# Changing a nanobody against a Saprospira DUF7793 protein

The target is a DUF7793 domain-containing protein from Saprospira.

Target sequence: MEKQLPWGKMYLQNGVFICDIAKGAHIDVAEMDIWADTAAEFSAGQPFTFVVNLSDMKSVSKEARRLKVYDDERLHIIAGAIQIKSVLSKMLANFFLQMNKIPSPIKIFNEREKALAWLANLEKDYKN

Starting nanobody, numbered sequentially along the chain: EVQLVESGGGLVQAGGSLRLSCVASGITDGLDQMAWYRQPPGNERDWVATIIDDLTDYADSVKGRFTVSRDNAKNTLYLQMNSLEPEDTATYYCWDMFRNIWGQGTLVTVSS

In silico complex, binder last:
């Protein structure tokens, strides 16, 4: 399952819902809504883990940073990983504040393989 | 019950140095994703520095003067503040980004 958009690519890899943000992308409310709709579709109502790769993102709007994705009753998040490349900024830190309102564990990584390993451990613990 | 307690604040003359500490209790898996924020008197809380694993970043106003570090064996986050200016006067807070927990703050006053 895969969806390609001008601002990013979303797909399942070994049961993990992955979103790779395109280089130079600006993320607004519409992009967040599409992410949530796609997560609901690809998870089919089942609990899931996710990765959002922000490594090449340019910016995220003020409105998008305040969205309550955790209020979406269609999404049953086990854990999430935020992938970054090298630089932490005020904008990125404020974006993480919005994601951290999700009641499930969300952690930041600079390497995809570490993120996937951490998510796999959390998924295993969740399912027994 | 996870708690963060800042210390090391105080009164210092311009040009001086302070080292802030943030000690975490009730944590067994380290302080991998931490930040320092500050709130100047009568102003909003502003970002100062972030440390995630081995990556660090700083606000432009403190870059070159402040250094964030941690000692996971002691569950302690540090902020070394050098060449302090009156504009650095604020209550400094540590934030555990993974657990979304803030400390109570420690006041730094830089006199001219």
């Amino acid at each position: 399952m895969e969806k390609q958009l001008p601002w990013g690519k979303m797909y399942l890899q070994n049961g993990v819902f992955i979103c790779d943000i395109a280089k130079g992308a600006h993320i607004d409310v519409a992009e967040m809504d599409i992410w949530a709709d796609t997560a609901a579709e690809f998870s089919a109502g089942q609990p899931f883990t996710f990765v959002v790769n922000l490594s090449d993102m340019k910016s995220v709007s003020k409105e998008a940073r305040r969205l309550k994705v955790y209020d979406d009753e269609r999404l049953h998040i086990i854990a999430g990983a935020i992938q970054i490349k090298s630089v932490l900024s005020k904008m990125l830190a404020n974006f993480f504040l919005q994601m951290n309102k999700i009641p499930s564990p969300i952690k930041i990584f600079n390497e995809r393989e570490k993120a996937l390993a951490w998510l796999a451990n959390l998924e295993k613990d969740y399912k027994n | 019950e996870v708690q963060l307690v800042e210390s090391g604040g105080g009164l210092v003359q311009a040009g001086g140095s302070l080292r802030l500490s943030c000690v975490a209790s009730g944590i067994t898996d380290g302080l991998d994703q931490m930040a320092w924020y500050r709130q100047p008197p009568g102003n909003e809380r502003d970002w100062v520095a972030t440390i995630i694993d081995d990556l660090t970043d700083y606000a432009d106003s403190v870059k070159g003067r402040f250094t964030v570090s941690r000692d996971n064996a002691k569950n302690t986050l540090y902020l070394q503040m050098n060449s302090l200016e009156p504009e650095d006067t604020a209550t400094y807070y540590c934030w555990d980004m993974f657990r979304n927990i803030w400390g109570q703050g420690t006041l730094v006053t830089v006199s001219s």

Nothing here is measured in a lab: the structures are computed, and every effect is judged from the predicted interface.

## D32N and I52L

We begin with two nanobody residues. D32, in CDR1, forms a salt bridge with target K107, and I52, in CDR2, rests against target L88 and I108.

With D32N and I52L, predicted binding is weaker, and no reliable pose emerges. The lost charge or the differently branched side chain could be responsible. The starting design remains the current lead.

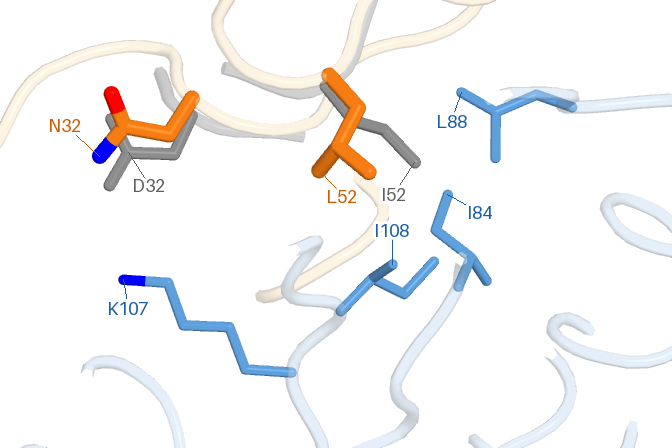
I52L and D32N near target L88, K107 and I108, with old side chains gray, new ones orange and target residues blue. Throughout, dashed lines are the polar contacts of just the one model drawn; the discussion ignores those that don't recur across predictions.

## D32E, D57T and F98L

D32E lengthens the acid facing target K107. D57T replaces a CDR2 residue that touches target L88 and hydrogen-bonds to its backbone. F98L shrinks a CDR3 side chain lying against target P105, I106, K107 and W118.

Predicted binding is about the same, so we keep the current lead. E32 preserves the salt bridge, T57 touches target V87 and L88, and L98 reaches only K107. Gains and losses may cancel.

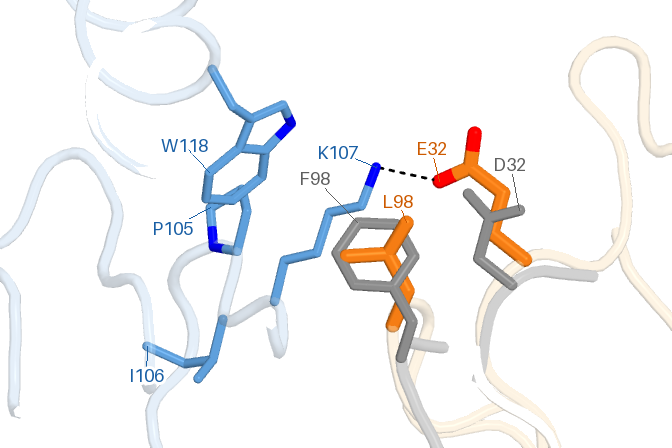
F98L and D32E beside target P105, I106, K107 and W118.

## D57L, F98L and N100R

D57L removes the acid bonded to target L88, and F98L again replaces the ring beside target P105 through K107 and W118. N100R lengthens a CDR3 residue that touches the target's own N100.

This variant is predicted to bind more tightly and becomes the current lead. L57 lies along target S86, V87 and L88, while L98 touches K107. R100 hydrogen-bonds to the backbone of target N100, I102 and S104. Arginine's long reach and multiple donors suit exposed loop carbonyls, though we cannot divide the credit here.

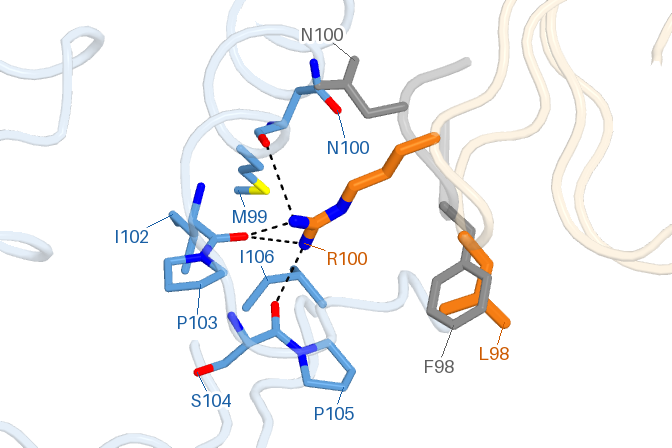
N100R and F98L beside target M99, N100 and I102 through I106.

## Q33N

In CDR1, Q33 touches target K107 and I108 and hydrogen-bonds to the I108 backbone. Q33N shortens it by one carbon.

The change is predicted to improve binding, and we carry it forward. N33 keeps the bond and the contact with I108, while the nanobody's D32 now nestles against target K107 and its I52 reaches F109. The shorter amide probably lets this strand sit more snugly.

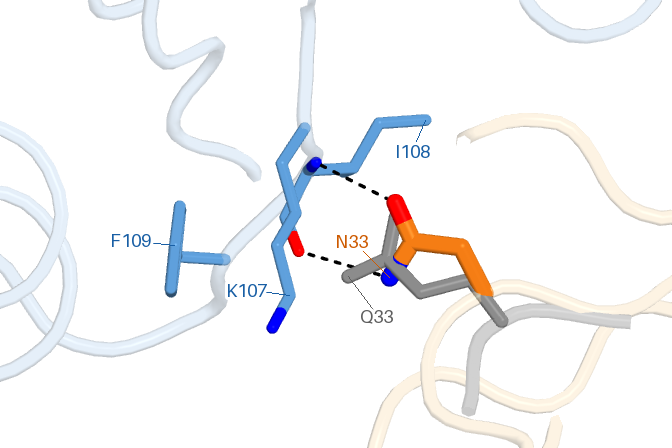
Q33N beside target K107, I108 and F109.

## N33Q, L98F and R100N

Now we restore three original residues, replacing N33 at target I108, L98 at target K107, and R100 at the loop from target N100 to S104.

Predicted binding is much weaker. Q33 still bonds to I108, and F98 touches target I106, K107 and W118, but the nanobody's N100 makes none of arginine's backbone bonds. Their loss is a plausible cause, and L57 evidently cannot sustain the gains alone.

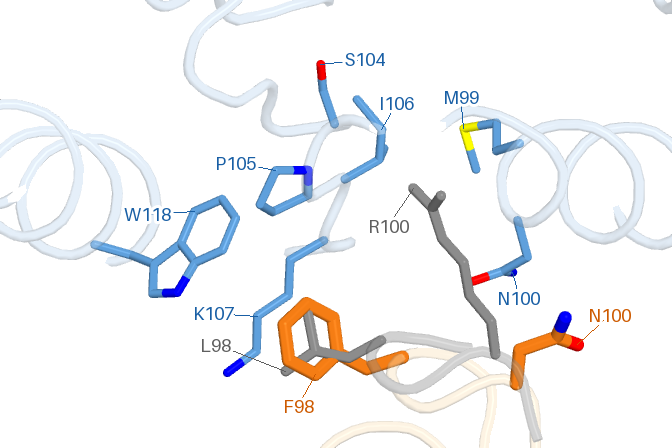
R100N and L98F near target M99, N100, S104 through K107, and W118.

## D32W, N33H and I52A

Back on the current lead, D32 pairs with target K107, N33 bonds to I108, and I52 touches I108 and F109. We put rings at the first two positions and alanine at the third.

The variant is expected to be a far weaker binder, with no dependable pose. All three changes disturb partners of one strand, so we cannot single out a cause.

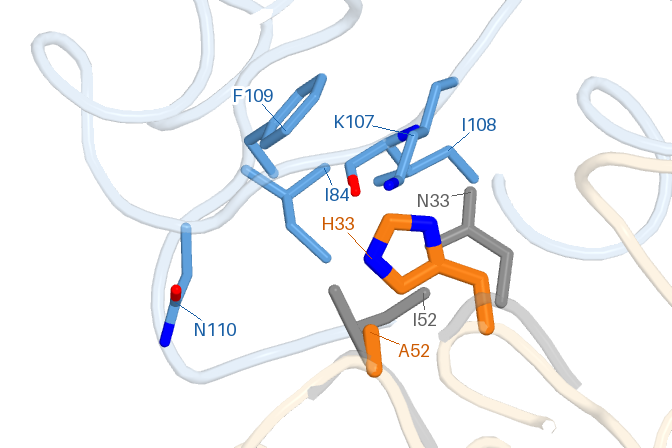
N33H and I52A overlaid on the current lead's pose, near target I84 and K107 through N110.

## I52S and W95N

Both positions become smaller and polar. I52 rests on target I108 and F109, and W95, in CDR3, lies against target L97 and N100.

These changes are predicted to impair binding severely. The pose shifts, S52 only grazes I108, and N95 hydrogen-bonds to target N100. That bond probably cannot repay the loss of nonpolar surface at both sites.

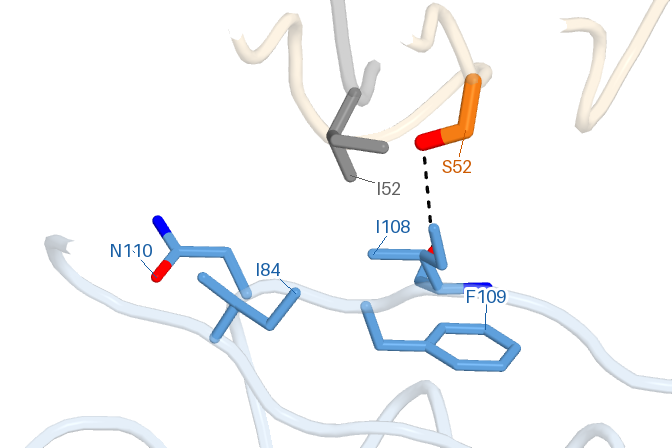
I52S near target I84, I108, F109 and N110.

## M97A

The nanobody's M97, in CDR3, reaches target F96, M99 and I108. M97A cuts it back to a methyl group.

This variant is predicted to bind worse. A97 retains only F96, suggesting that methionine's flexible length helps fill the hydrophobic space between the target's helix and strand.

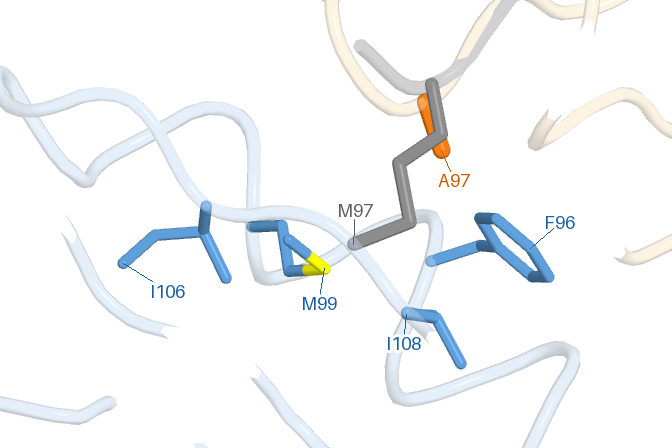
M97A among target F96, M99, I106 and I108.

## R100F

R100 hydrogen-bonds to the backbone of target N100, I102 and S104. R100F puts an aromatic ring there.

Predicted binding is far weaker. F100 finds contacts with target M99, K101, I102 and I106, but its ring has no hydrogen-bond donors. Nonpolar contact seems a poor substitute at this loop.

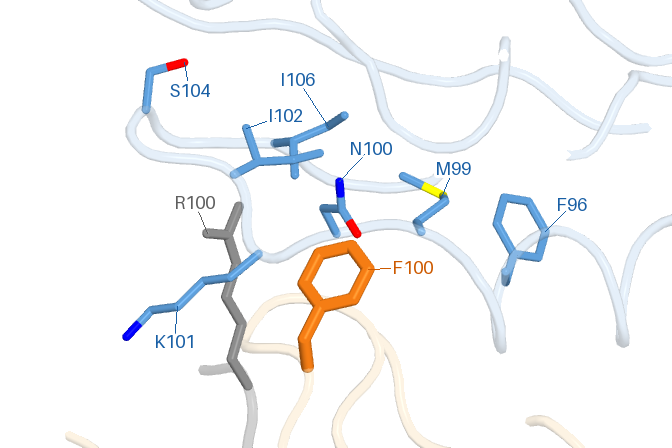
R100F near target F96, M99 through I102, S104 and I106.

## I52R

I52R places a long, charged side chain where isoleucine meets target I108 and F109.

The variant is predicted to bind much more weakly. It adopts a different pose, with R52 touching target I106 and bonding to the backbone of I102 and S104, the site R100 occupies in the current lead. Arginine probably fits poorly in the original hydrophobic spot.

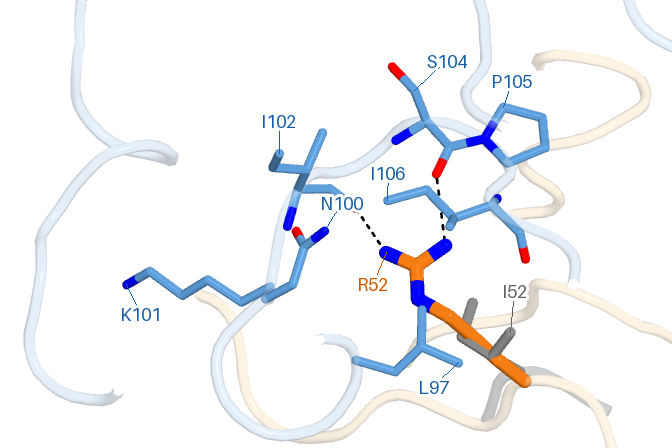
I52R, with the current lead overlaid on the variant's pose, near target L97, N100 through I102, and S104 through I106.

## I52V

At the same contact with target I108 and F109, I52V removes one carbon.

Predicted binding is essentially unchanged, and I52 stays. Valine touches both partners, so a compact, branched, nonpolar side chain appears sufficient.

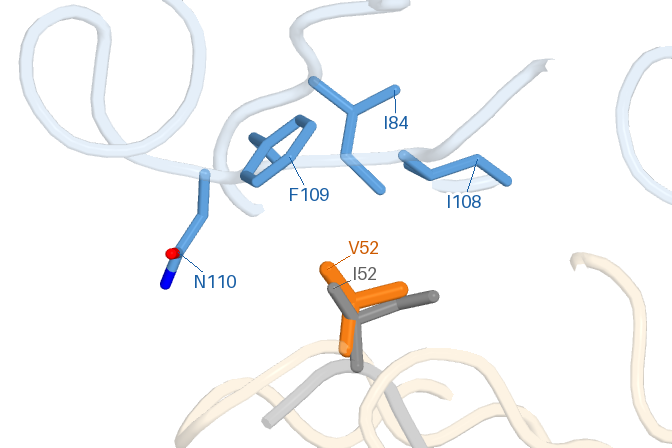
I52V near target I84, I108, F109 and N110.

## A59Q and R100H

A59, in CDR2, has no steady contact with the target, while R100 bonds to the backbone of target N100, I102 and S104. They become glutamine and histidine.

The pair is predicted to impair binding. Q59 just brushes target K90. H100 touches target M99 and hydrogen-bonds to N100, but the bonds to I102 and S104 disappear. Histidine's shorter reach is the likelier cause, although A59Q may contribute.

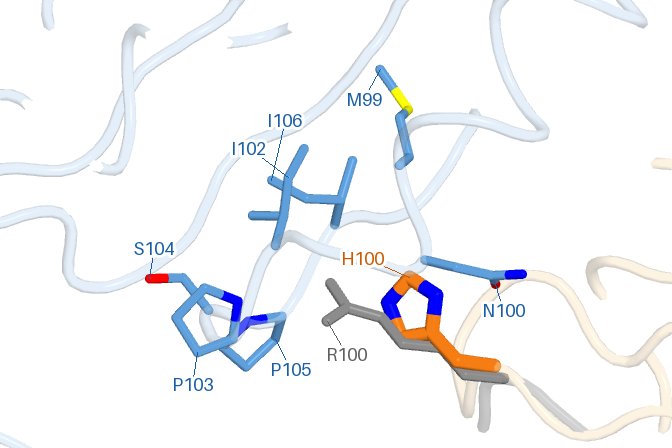
R100H beside target M99, N100 and I102 through I106.

## N33Y

N33 touches target I108 and bonds to its backbone. N33Y replaces that small amide with a phenol ring.

This variant is predicted to bind far worse, and the model finds no convincing pose. Tyrosine is probably too bulky to sit so close to the strand.

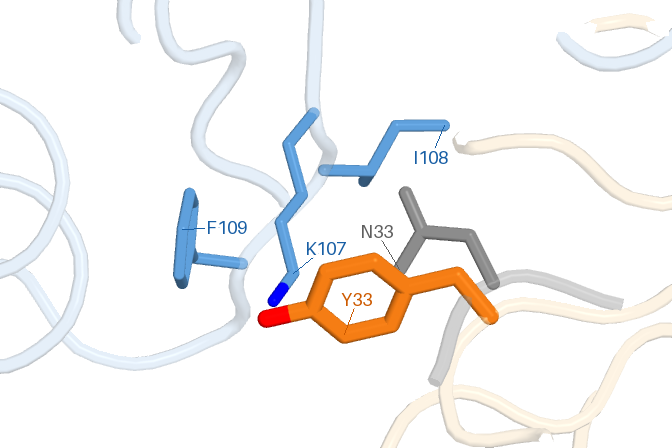
N33Y overlaid on the current lead's pose, beside target K107, I108 and F109.

## D32E, N33D and L98Q

D32 and L98 both touch target K107, and N33 bonds to the I108 backbone. We lengthen the acid, make position 33 acidic and make position 98 polar.

Predicted binding is much weaker, with no trustworthy pose. E32 kept its salt bridge earlier, which points toward the other changes. Aspartate lacks asparagine's side-chain donor, but its effect is not isolated.

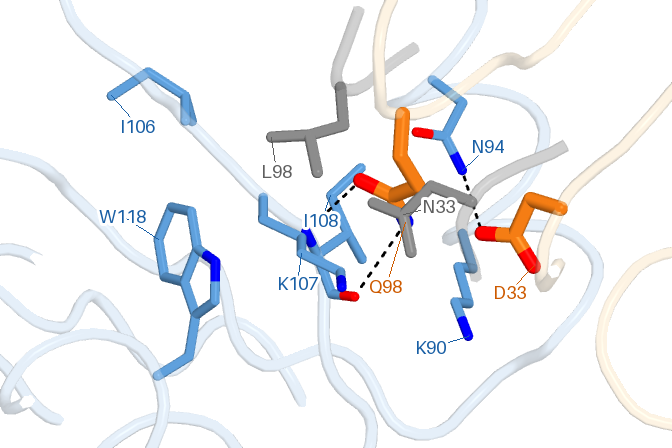
L98Q and N33D with target K90, N94, I106 through I108, and W118.

## R100V

R100V puts a short, branched side chain in place of the arginine bonded to target N100, I102 and S104.

We get a variant expected to be a much weaker binder, without a reliable pose. Valine offers neither reach nor donors, which supports the idea that those bonds anchor the nanobody.

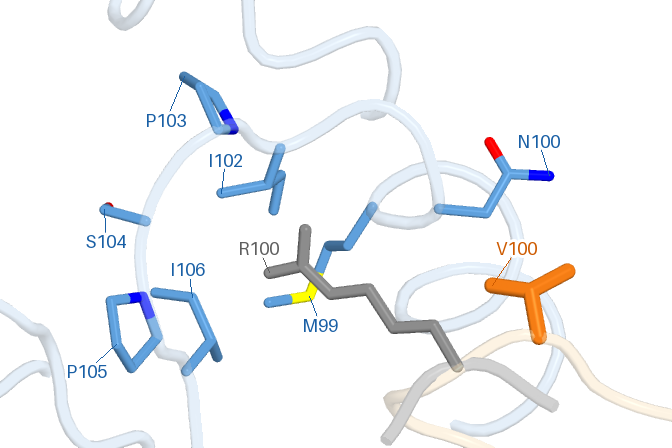
R100V beside target M99, N100 and I102 through I106.

## N33A and L57F

N33A removes the amide bonded to target I108. L57F enlarges the side chain lying along target S86, V87 and L88.

The variant is predicted to bind far more weakly, and its placement is uncertain. The missing hydrogen bond, crowding by the ring, or both could explain this.

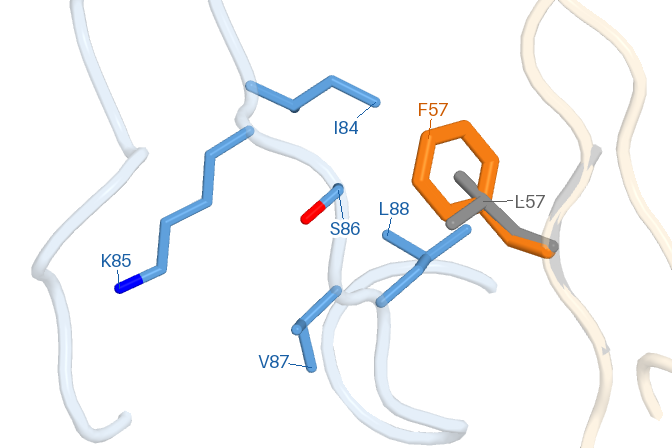
L57F overlaid on the current lead's pose, beside target I84 through L88.

## L57R

L57R brings a positive charge to leucine's contact with target S86, V87 and L88.

This change is predicted to impair binding greatly. R57 bonds to the S86 backbone and touches L88 but loses V87, and the nanobody's W47 loses target S89. This largely nonpolar stretch seems better matched by leucine, despite the new bond.

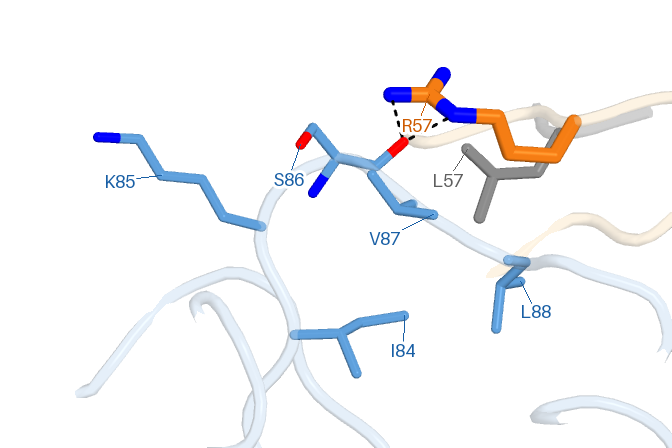
L57R beside target I84 through L88.

## M34V and Y58E

Neither M34, in CDR1, nor Y58, in CDR2, touches the target steadily. We change them to valine and glutamate.

Predicted binding is stronger, and this variant becomes the current lead. Neither new residue makes a steady contact either. Elsewhere, the nanobody's D53 gains a salt bridge with target K114 and M97 reaches I106, while D32 keeps its salt bridge but lies less closely against K107. The loops may settle differently, though the contacts do not reveal how, or which change matters.

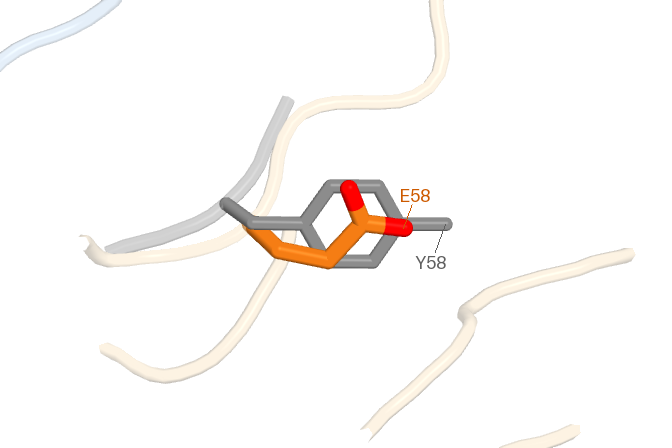
Y58E, with no target residue close enough to be drawn.

## What this target wants

That variant is the best overall, carrying Q33N, M34V, D57L, Y58E, F98L and N100R. It has a confidently modelled interface and is predicted to bind far better than the starting nanobody.

Final sequence: EVQLVESGGGLVQAGGSLRLSCVASGITDGLDNVAWYRQPPGNERDWVATIIDDLTLEADSVKGRFTVSRDNAKNTLYLQMNSLEPEDTATYYCWDMLRRIWGQGTLVTVSS

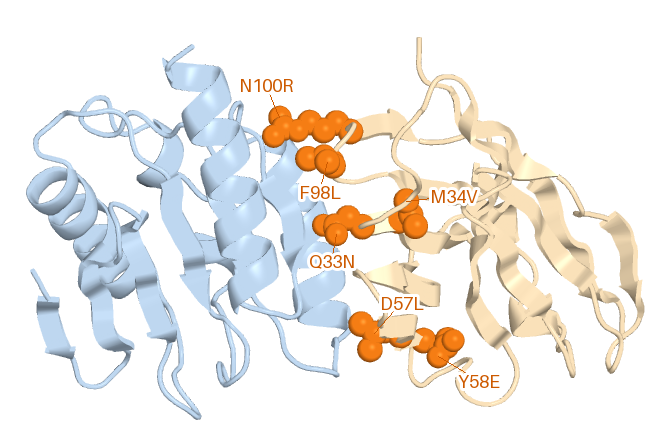
The final complex, with the target pale blue, the nanobody pale orange and side chains that differ from the start as orange spheres.

The predictions favor side chains that hydrogen-bond to the target's backbone: arginine at nanobody position 100 for the loop from N100 to S104, and asparagine at 33 for I108. Around these, they favor nonpolar contact from isoleucine or valine at 52 against target I108 and F109, leucine at 57 against V87 and L88, and methionine at 97 against F96, M99, I106 and I108.

The modelled interface also pairs the nanobody's D32, D46 and D53 with target K107, K90 and K114, respectively. Its W47 covers target L88 through K90, while Y37 and W95 meet the helix at L97. None of these is tested alone.

The predictions argue against nonpolar or shorter residues at 100, a bulky ring at 33, arginine at 52 or 57, and trimming 97 to alanine. They favor keeping the backbone bonds and hydrophobic contacts together, since a new bond or contact often fails to make up for the one it replaces.